Researcher: A lysine on a strand of the target offers its backbone to the binder for hydrogen bonding. That target is a UspA domain-containing protein from Pseudomonas, possibly just one domain of it.

Target sequence: MTAVQRVLLPDTNQSPAHVTKGIQIANDLCKASGLTEVIFLIPTKDSLTSGSLHQALGETILSAMMKGQPVKLPCGAQMRCETKRTLKWVSTPSVLIAVFAGQSMMDKIDSLQNLAAVVAVPWTPDAIESWVKTWSPQVLGQPTKLGKAAKAALHPS

Starting minibinder, 84 residues: SSGVKEITLAMLLYGELKGLLELYMARDEIFSAAELRAYRRQARALAREARTPRDKRYVRQGFGVLRRAARHRRRMLRRAARAQ

Backbone model:
Amino acid sequence: MTAVQRVLLPDTNQSPAHVTKGIQIANDLCKASGLTEVIFLIPTKDSLTSGSLHQALGETILSAMMKGQPVKLPCGAQMRCETKRTLKWVSTPSVLIAVFAGQSMMDKIDSLQNLAAVVAVPWTPDAIESWVKTWSPQVLGQPTKLGKAAKAALHPS
Amino acid sequence: SSGVKEITLAMLLYGELKGLLELYMARDEIFSAAELRAYRRQARALAREARTPRDKRYVRQGFGVLRRAARHRRRMLRRAARAQ
């Protein structure tokens, strides 16, 4: 029996770096667990027009996703785009990336079956505070953890 | 085959590095020495494996970002030293 693995990318502030890192983490999870399906979950289709997603994915990949076409990840898994509205159920064990996540998105995710892992990329650092308290996710990809020591050196007083 | 778009490791490395540098510069933050070592190691591994002109370009651009990140780090550390 395998519990859902929950990962948090904190302090995202709509950064394309965190979206890119979320995809990398999902790829690594699929590789490690032999999973073949990734769900790239966004709040609405309008999210695909954001500058952050254009910077993270580029026009070719983003255009394919807007057309409902899956894209292939480096490990061979297929990633498909869904919205809160379009994602009804998950039939194959999948990794889900929750992009620009707020609490309502995370509530929907908690109701789904067949998720092997969830990678949360919150809309703002505090947008999913309740979910974080409930599940105590593994914190990964925090750029400021490595930058905090350097930041302290820059602002000594 | 030819109809399915791919996200490659080179694309992911470049996107992450570019995004992190932009974020760090906006916040007056820097890559740590450990971060730079890890990303350089990753970029060198991908440089050996890159096969397509597109991926080779992404790896080159990734190294470009790393050079910018190192320059930014030096500038900010000098600024911090002068403020003391």

How do they meet?

Modeller: Structures and outcomes here all come from prediction, with nothing measured in a laboratory. The lysine is target Lys72, which pairs with the backbone of binder Lys5 and Ile7. The binder's first helix lies along target Ala17 to Gln24, while a later loop and the third helix meet target Leu146 to Leu154.

Researcher: What does K5V/E29Q do?

Modeller: Predicted binding is unchanged. In the binder's opening loop, Val5 keeps the backbone bond and adds target Ile61 and Ala64 to its Thr60 contact. In the later loop, neutral Gln29 gives up the salt bridge to target Lys151 and meets Pro143 and Lys145. Gains and losses may cancel, and neither substitution is kept.

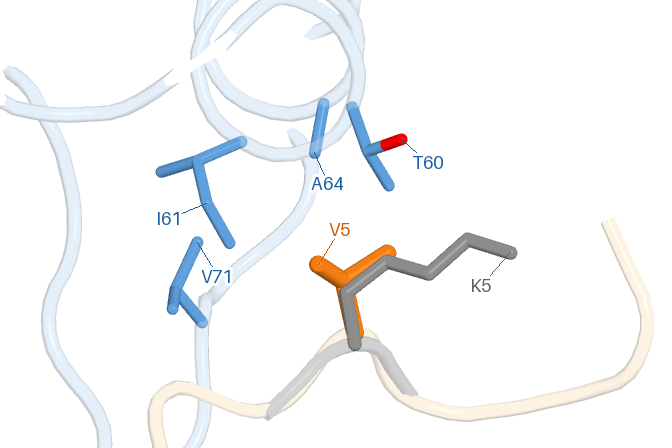
K5V beside target Thr60, Ile61, Ala64 and Val71, with the old side chain gray, the new one orange and target residues blue. Dashes in these pictures mark polar contacts in a single prediction; the description keeps to bonds found in a majority of the models.

Researcher: And E16Y, in the first helix?

Modeller: It is predicted to stabilize the complex. Binder Glu16 touches target Thr20 and forms a salt bridge with Lys21, whereas Tyr16 lies against Ala17, Thr20 and Lys21. A broad ring covering this helical surface is probably worth more than an exposed charge pair, for which water competes. This candidate becomes the working design.

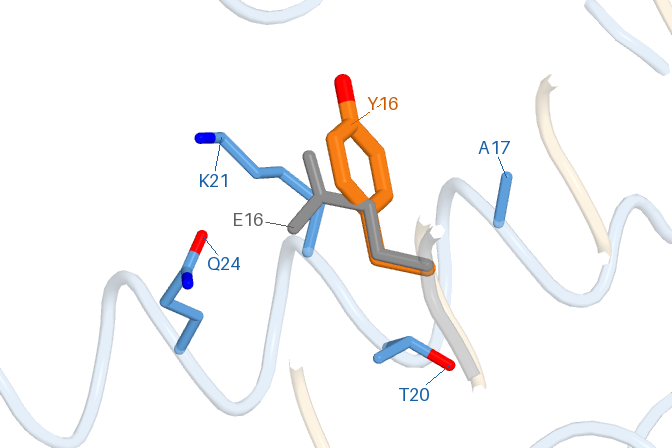
E16Y with target Ala17, Thr20, Lys21 and Gln24.

Researcher: How does E6T/R73F compare with that?

Modeller: It ranks lower and is dropped. Binder position 6 touches target Lys72 as either residue, and position 73, in the third helix, stays clear of the target. Losing a negative charge near that lysine could matter, but the contacts don't explain the decline or single out either substitution.

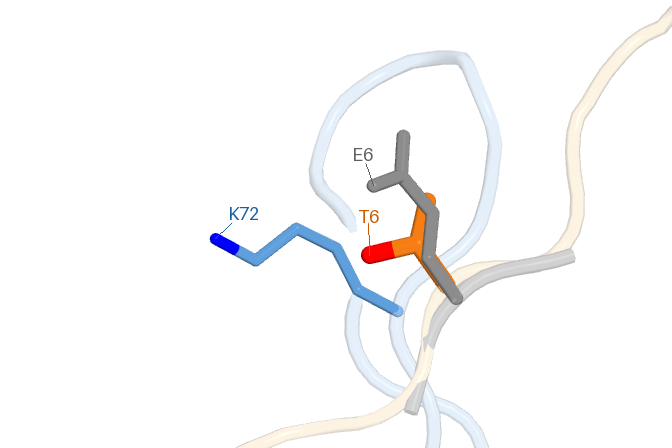
E6T next to target Lys72.

Researcher: What about L9K/I30V?

Modeller: The ranking holds about level, so the working design stands. In the first helix, Lys9 retains leucine's contact with target Pro74 but brings a like charge near target Lys31. In the loop, Ile30 rests on target Ala150, while the shorter Val30 only grazes that region.

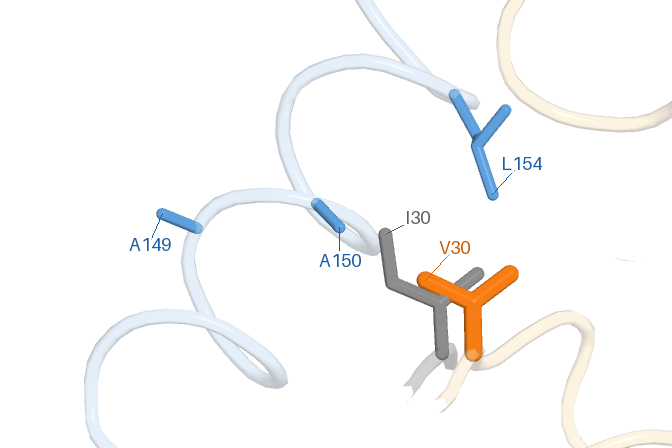
I30V near target Ala149, Ala150 and Leu154.

Researcher: And I30V by itself?

Modeller: Predicted binding is again unchanged, and isoleucine stays. Valine trades target Ala150 for Leu146, suggesting that either branched hydrophobic side chain is acceptable here.

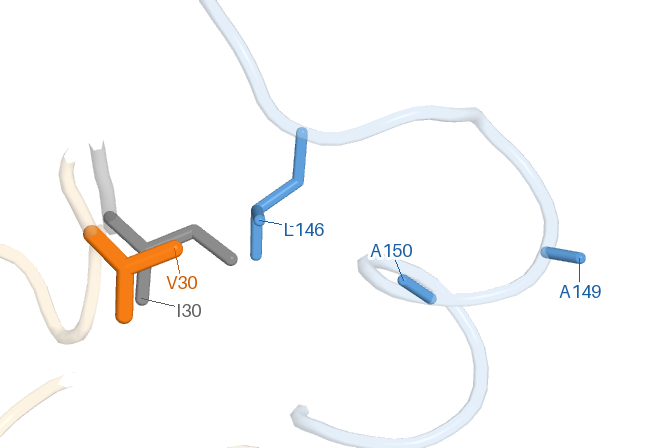
I30V with target Leu146, Ala149 and Ala150.

Researcher: What happens with L9A/G15R, both in the first helix?

Modeller: The modelled interaction gets stronger. Binder Gly15 only brushes target Thr20, but Arg15 hydrogen-bonds to the backbone of Gln55 and lies against Leu57. Arginine suits such a spot, with a long hydrocarbon stem and a tip that donates hydrogen bonds. Binder Met11 also gains target Leu57, while Leu12 loses Thr20 and Ala9 nearly lets go of Pro74. Arginine is the likelier contributor, though no candidate separates the two substitutions. Both join Tyr16 in the working design.

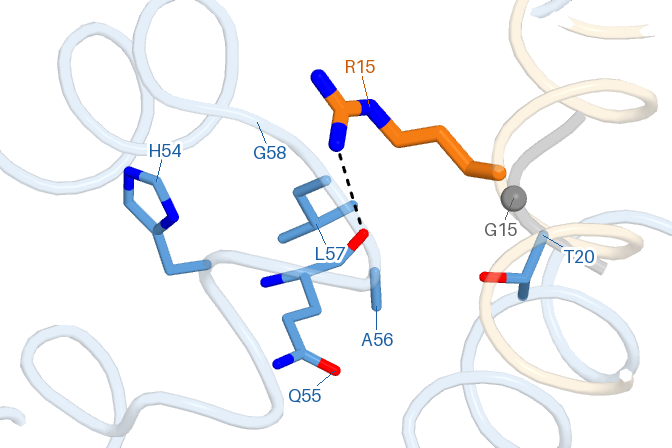
G15R with target Thr20 and the stretch from His54 to Gly58.

Researcher: On that background, what of K5V/I30V?

Modeller: It ranks about the same and is set aside. Binder Val5 keeps target Ala64 and the Lys72 backbone bond but loses Thr60. Val30 slips away from target Ala150 and Leu154, so those contacts seem dispensable.

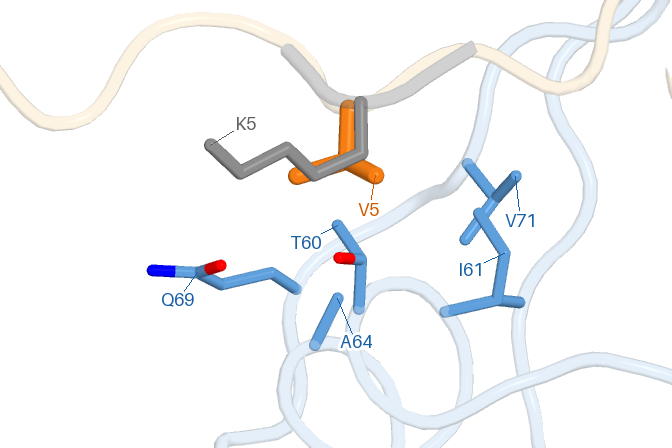
K5V among target Thr60, Ile61, Ala64, Gln69 and Val71.

Researcher: Does G19A/A83R make a difference?

Modeller: Predicted binding hardly moves, and neither is adopted. In the first helix, Ala19 puts a methyl group against target Pro16 and Ala17, where glycine only skims Ala17. At the end of the third helix, Arg83 reaches target Leu154 and His155, but faintly.

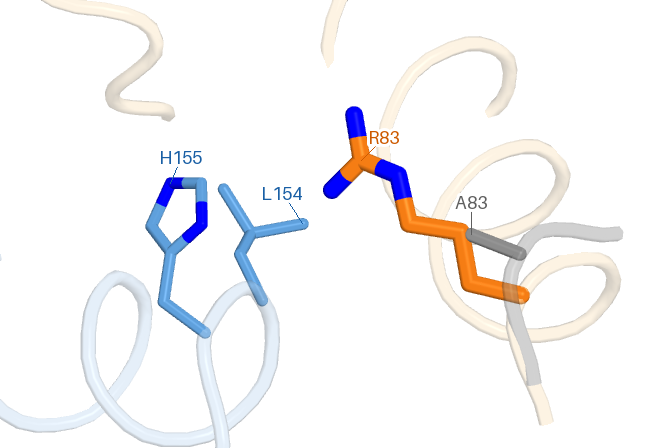
A83R near target Leu154 and His155.

Researcher: What about E22I?

Modeller: The modelled interaction is about as strong as before. Glu22, in the binder's first helix, only grazes target Gln55, and isoleucine finds no lasting partner, so there seems little to lose or gain. Glutamate remains.

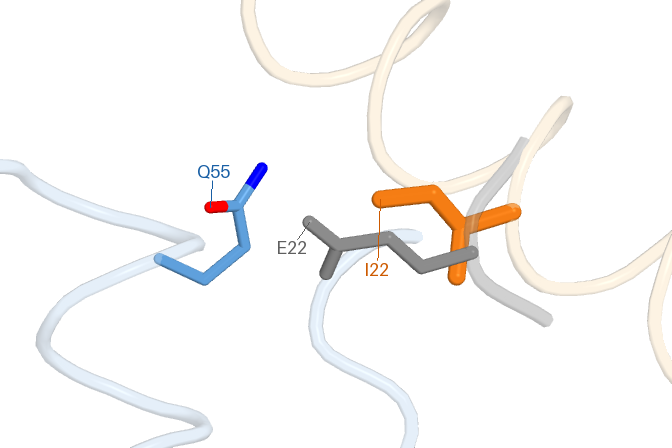
E22I near target Gln55.

Researcher: How does L12F/D28F fare?

Modeller: Predicted binding is weaker, despite added contacts. In the first helix, Phe12 keeps leucine's partners, target Ile23 and Pro74, and adds Thr20 and Gln24. In the loop, Phe28 settles on target Leu154, whereas aspartate lightly touches Lys151, Leu154 and His155. Binder Tyr24 also gains a hydrogen bond to the backbone of target Thr144. Crowding at position 12 or the lost charge near Lys151 might be responsible, but neither is isolated. The pair is discarded.

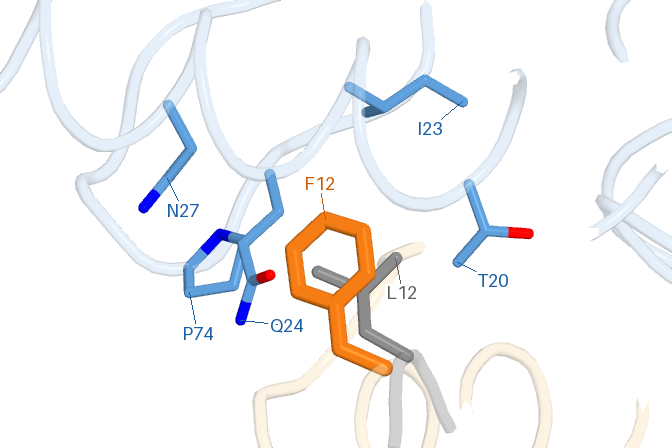
L12F with target Thr20, Ile23, Gln24, Asn27 and Pro74.

Researcher: And A83R alone?

Modeller: It ranks level with the working design and isn't kept. Arginine lies against target Leu154, which alanine doesn't reach, but a contact at the frayable end of a helix may be worth little.

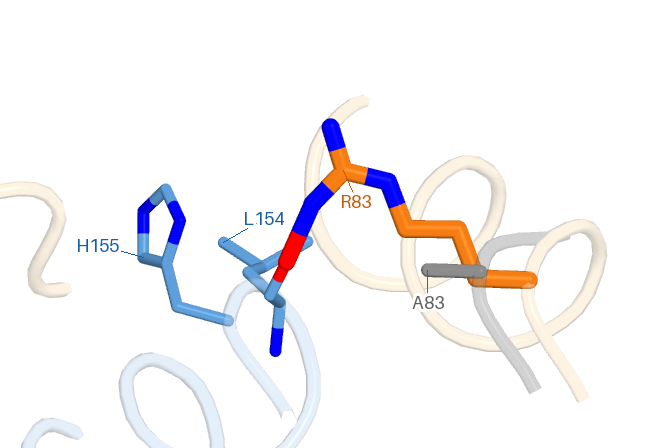
A83R beside target Leu154 and His155, with the old binder overlaid on the new pose.

Researcher: What does S2P/K5V give?

Modeller: No real change in predicted binding, so both are left out. Binder position 2 stays off the target as serine or proline. Val5 again loses target Thr60 while holding Ala64 and the Lys72 bond, which needs only main-chain atoms.

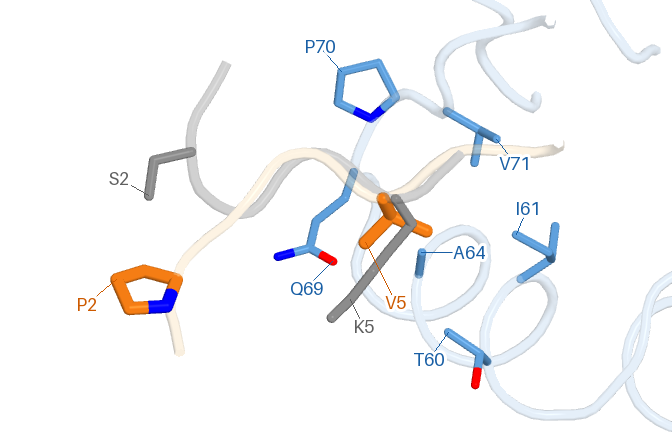
S2P/K5V, with target Thr60, Ile61, Ala64 and Gln69 to Val71.

Researcher: And K5V/A10P?

Modeller: The ranking is much the same, and the working design stays. Val5 behaves as just described, and binder position 10 engages the target as neither residue. Proline often disrupts helices, but may be tolerated this near the start of one.

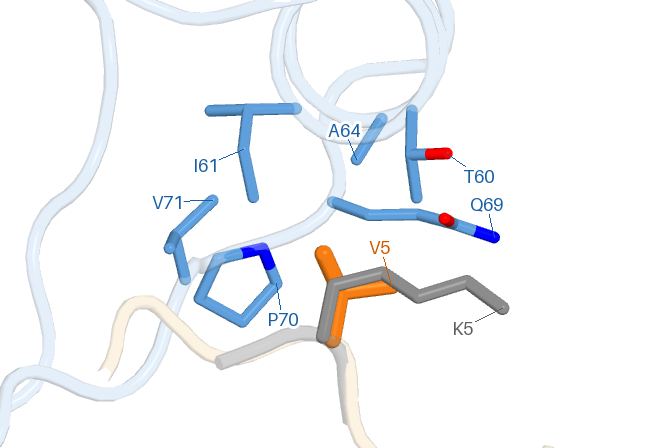
K5V with target Thr60, Ile61, Ala64, Gln69, Pro70 and Val71.

Researcher: What about combining I30V/A83R?

Modeller: Predicted binding is unchanged, as with each separately. Binder Val30 exchanges target Ala150 and Leu154 for Leu146, and Arg83 just brushes Leu154. Neither is carried forward.

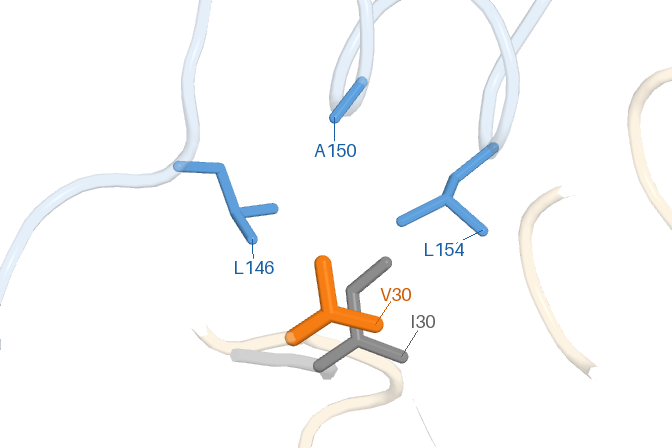
I30V beside target Leu146, Ala150 and Leu154.

Researcher: How about Y24I, in the first helix?

Modeller: The modelled interaction holds steady, and tyrosine is retained. Its ring only skims target Pro143 and Thr144, so isoleucine probably sacrifices little by missing them. Binder Leu12 meanwhile picks up target Gln24.

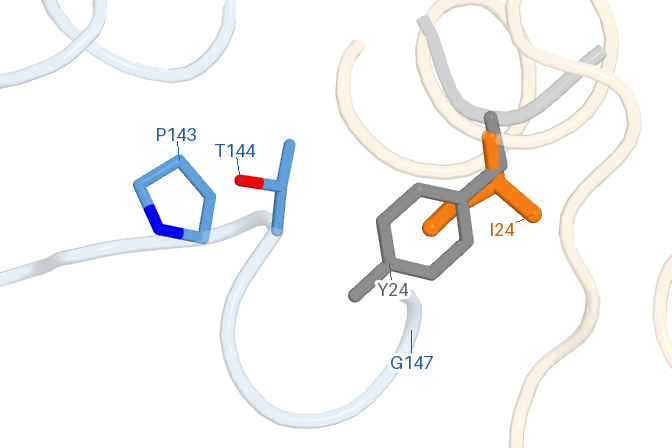
Y24I near target Pro143, Thr144 and Gly147.

Researcher: And R27H, at that helix's end?

Modeller: It ranks about equally and is not adopted. Binder Arg27 lightly touches target Asp11, Asn13 and Lys151, whereas His27 rests on Leu146. The pose shifts too, with binder Leu12 gaining target Gln24 and Met76 losing Leu154, so the result reflects more than a local exchange.

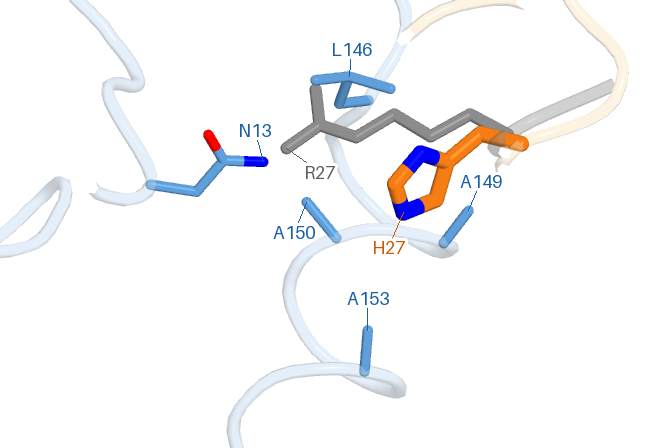
R27H with target Asn13, Leu146, Ala149, Ala150 and Ala153, the old binder overlaid on the new pose.

Researcher: Which design comes out best overall?

Modeller: The one carrying L9A/G15R/E16Y. It ranks far higher than the start, and its interface is predicted with confidence.

Final sequence: SSGVKEITAAMLLYRYLKGLLELYMARDEIFSAAELRAYRRQARALAREARTPRDKRYVRQGFGVLRRAARHRRRMLRRAARAQ

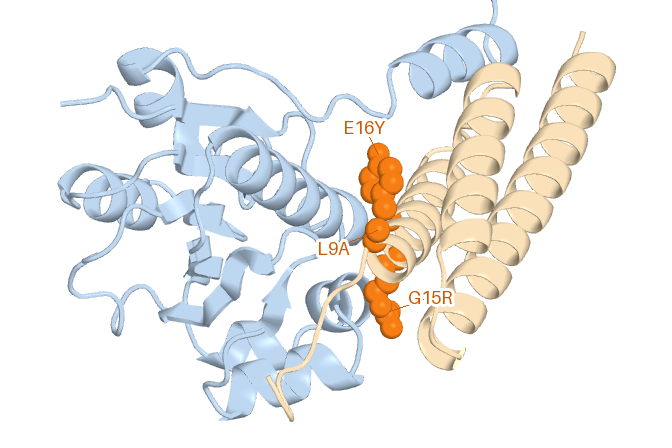
The whole final complex, with the target pale blue, the binder pale orange and side chains that differ from the start as orange spheres.

Researcher: So what does this target want from a binder?

Modeller: The predictions favor an aromatic ring at binder position 16, across target Ala17, Thr20 and Lys21. They also favor arginine at 15, reaching target Gln55 and Leu57, together with alanine at 9. Binder positions 5 and 7 supply backbone pairing with target Lys72, and 5 accepts lysine or valine. Hydrophobic binder residues Ile7, Met11 and Leu12 cover target Ile23, Leu57, Ile61 and Val71 through Pro74, except for that lysine.

Binder Glu29, Ile30, Ser32, Met76 and Ala80 meet target Leu146 to Leu154, but no substitution tried around that patch improves predicted binding. The combinations to avoid are E6T/R73F and L12F/D28F. Each removes an acidic residue near a target lysine and adds phenylalanine, though the cause remains uncertain. Extra contacts alone don't ensure stronger predicted binding.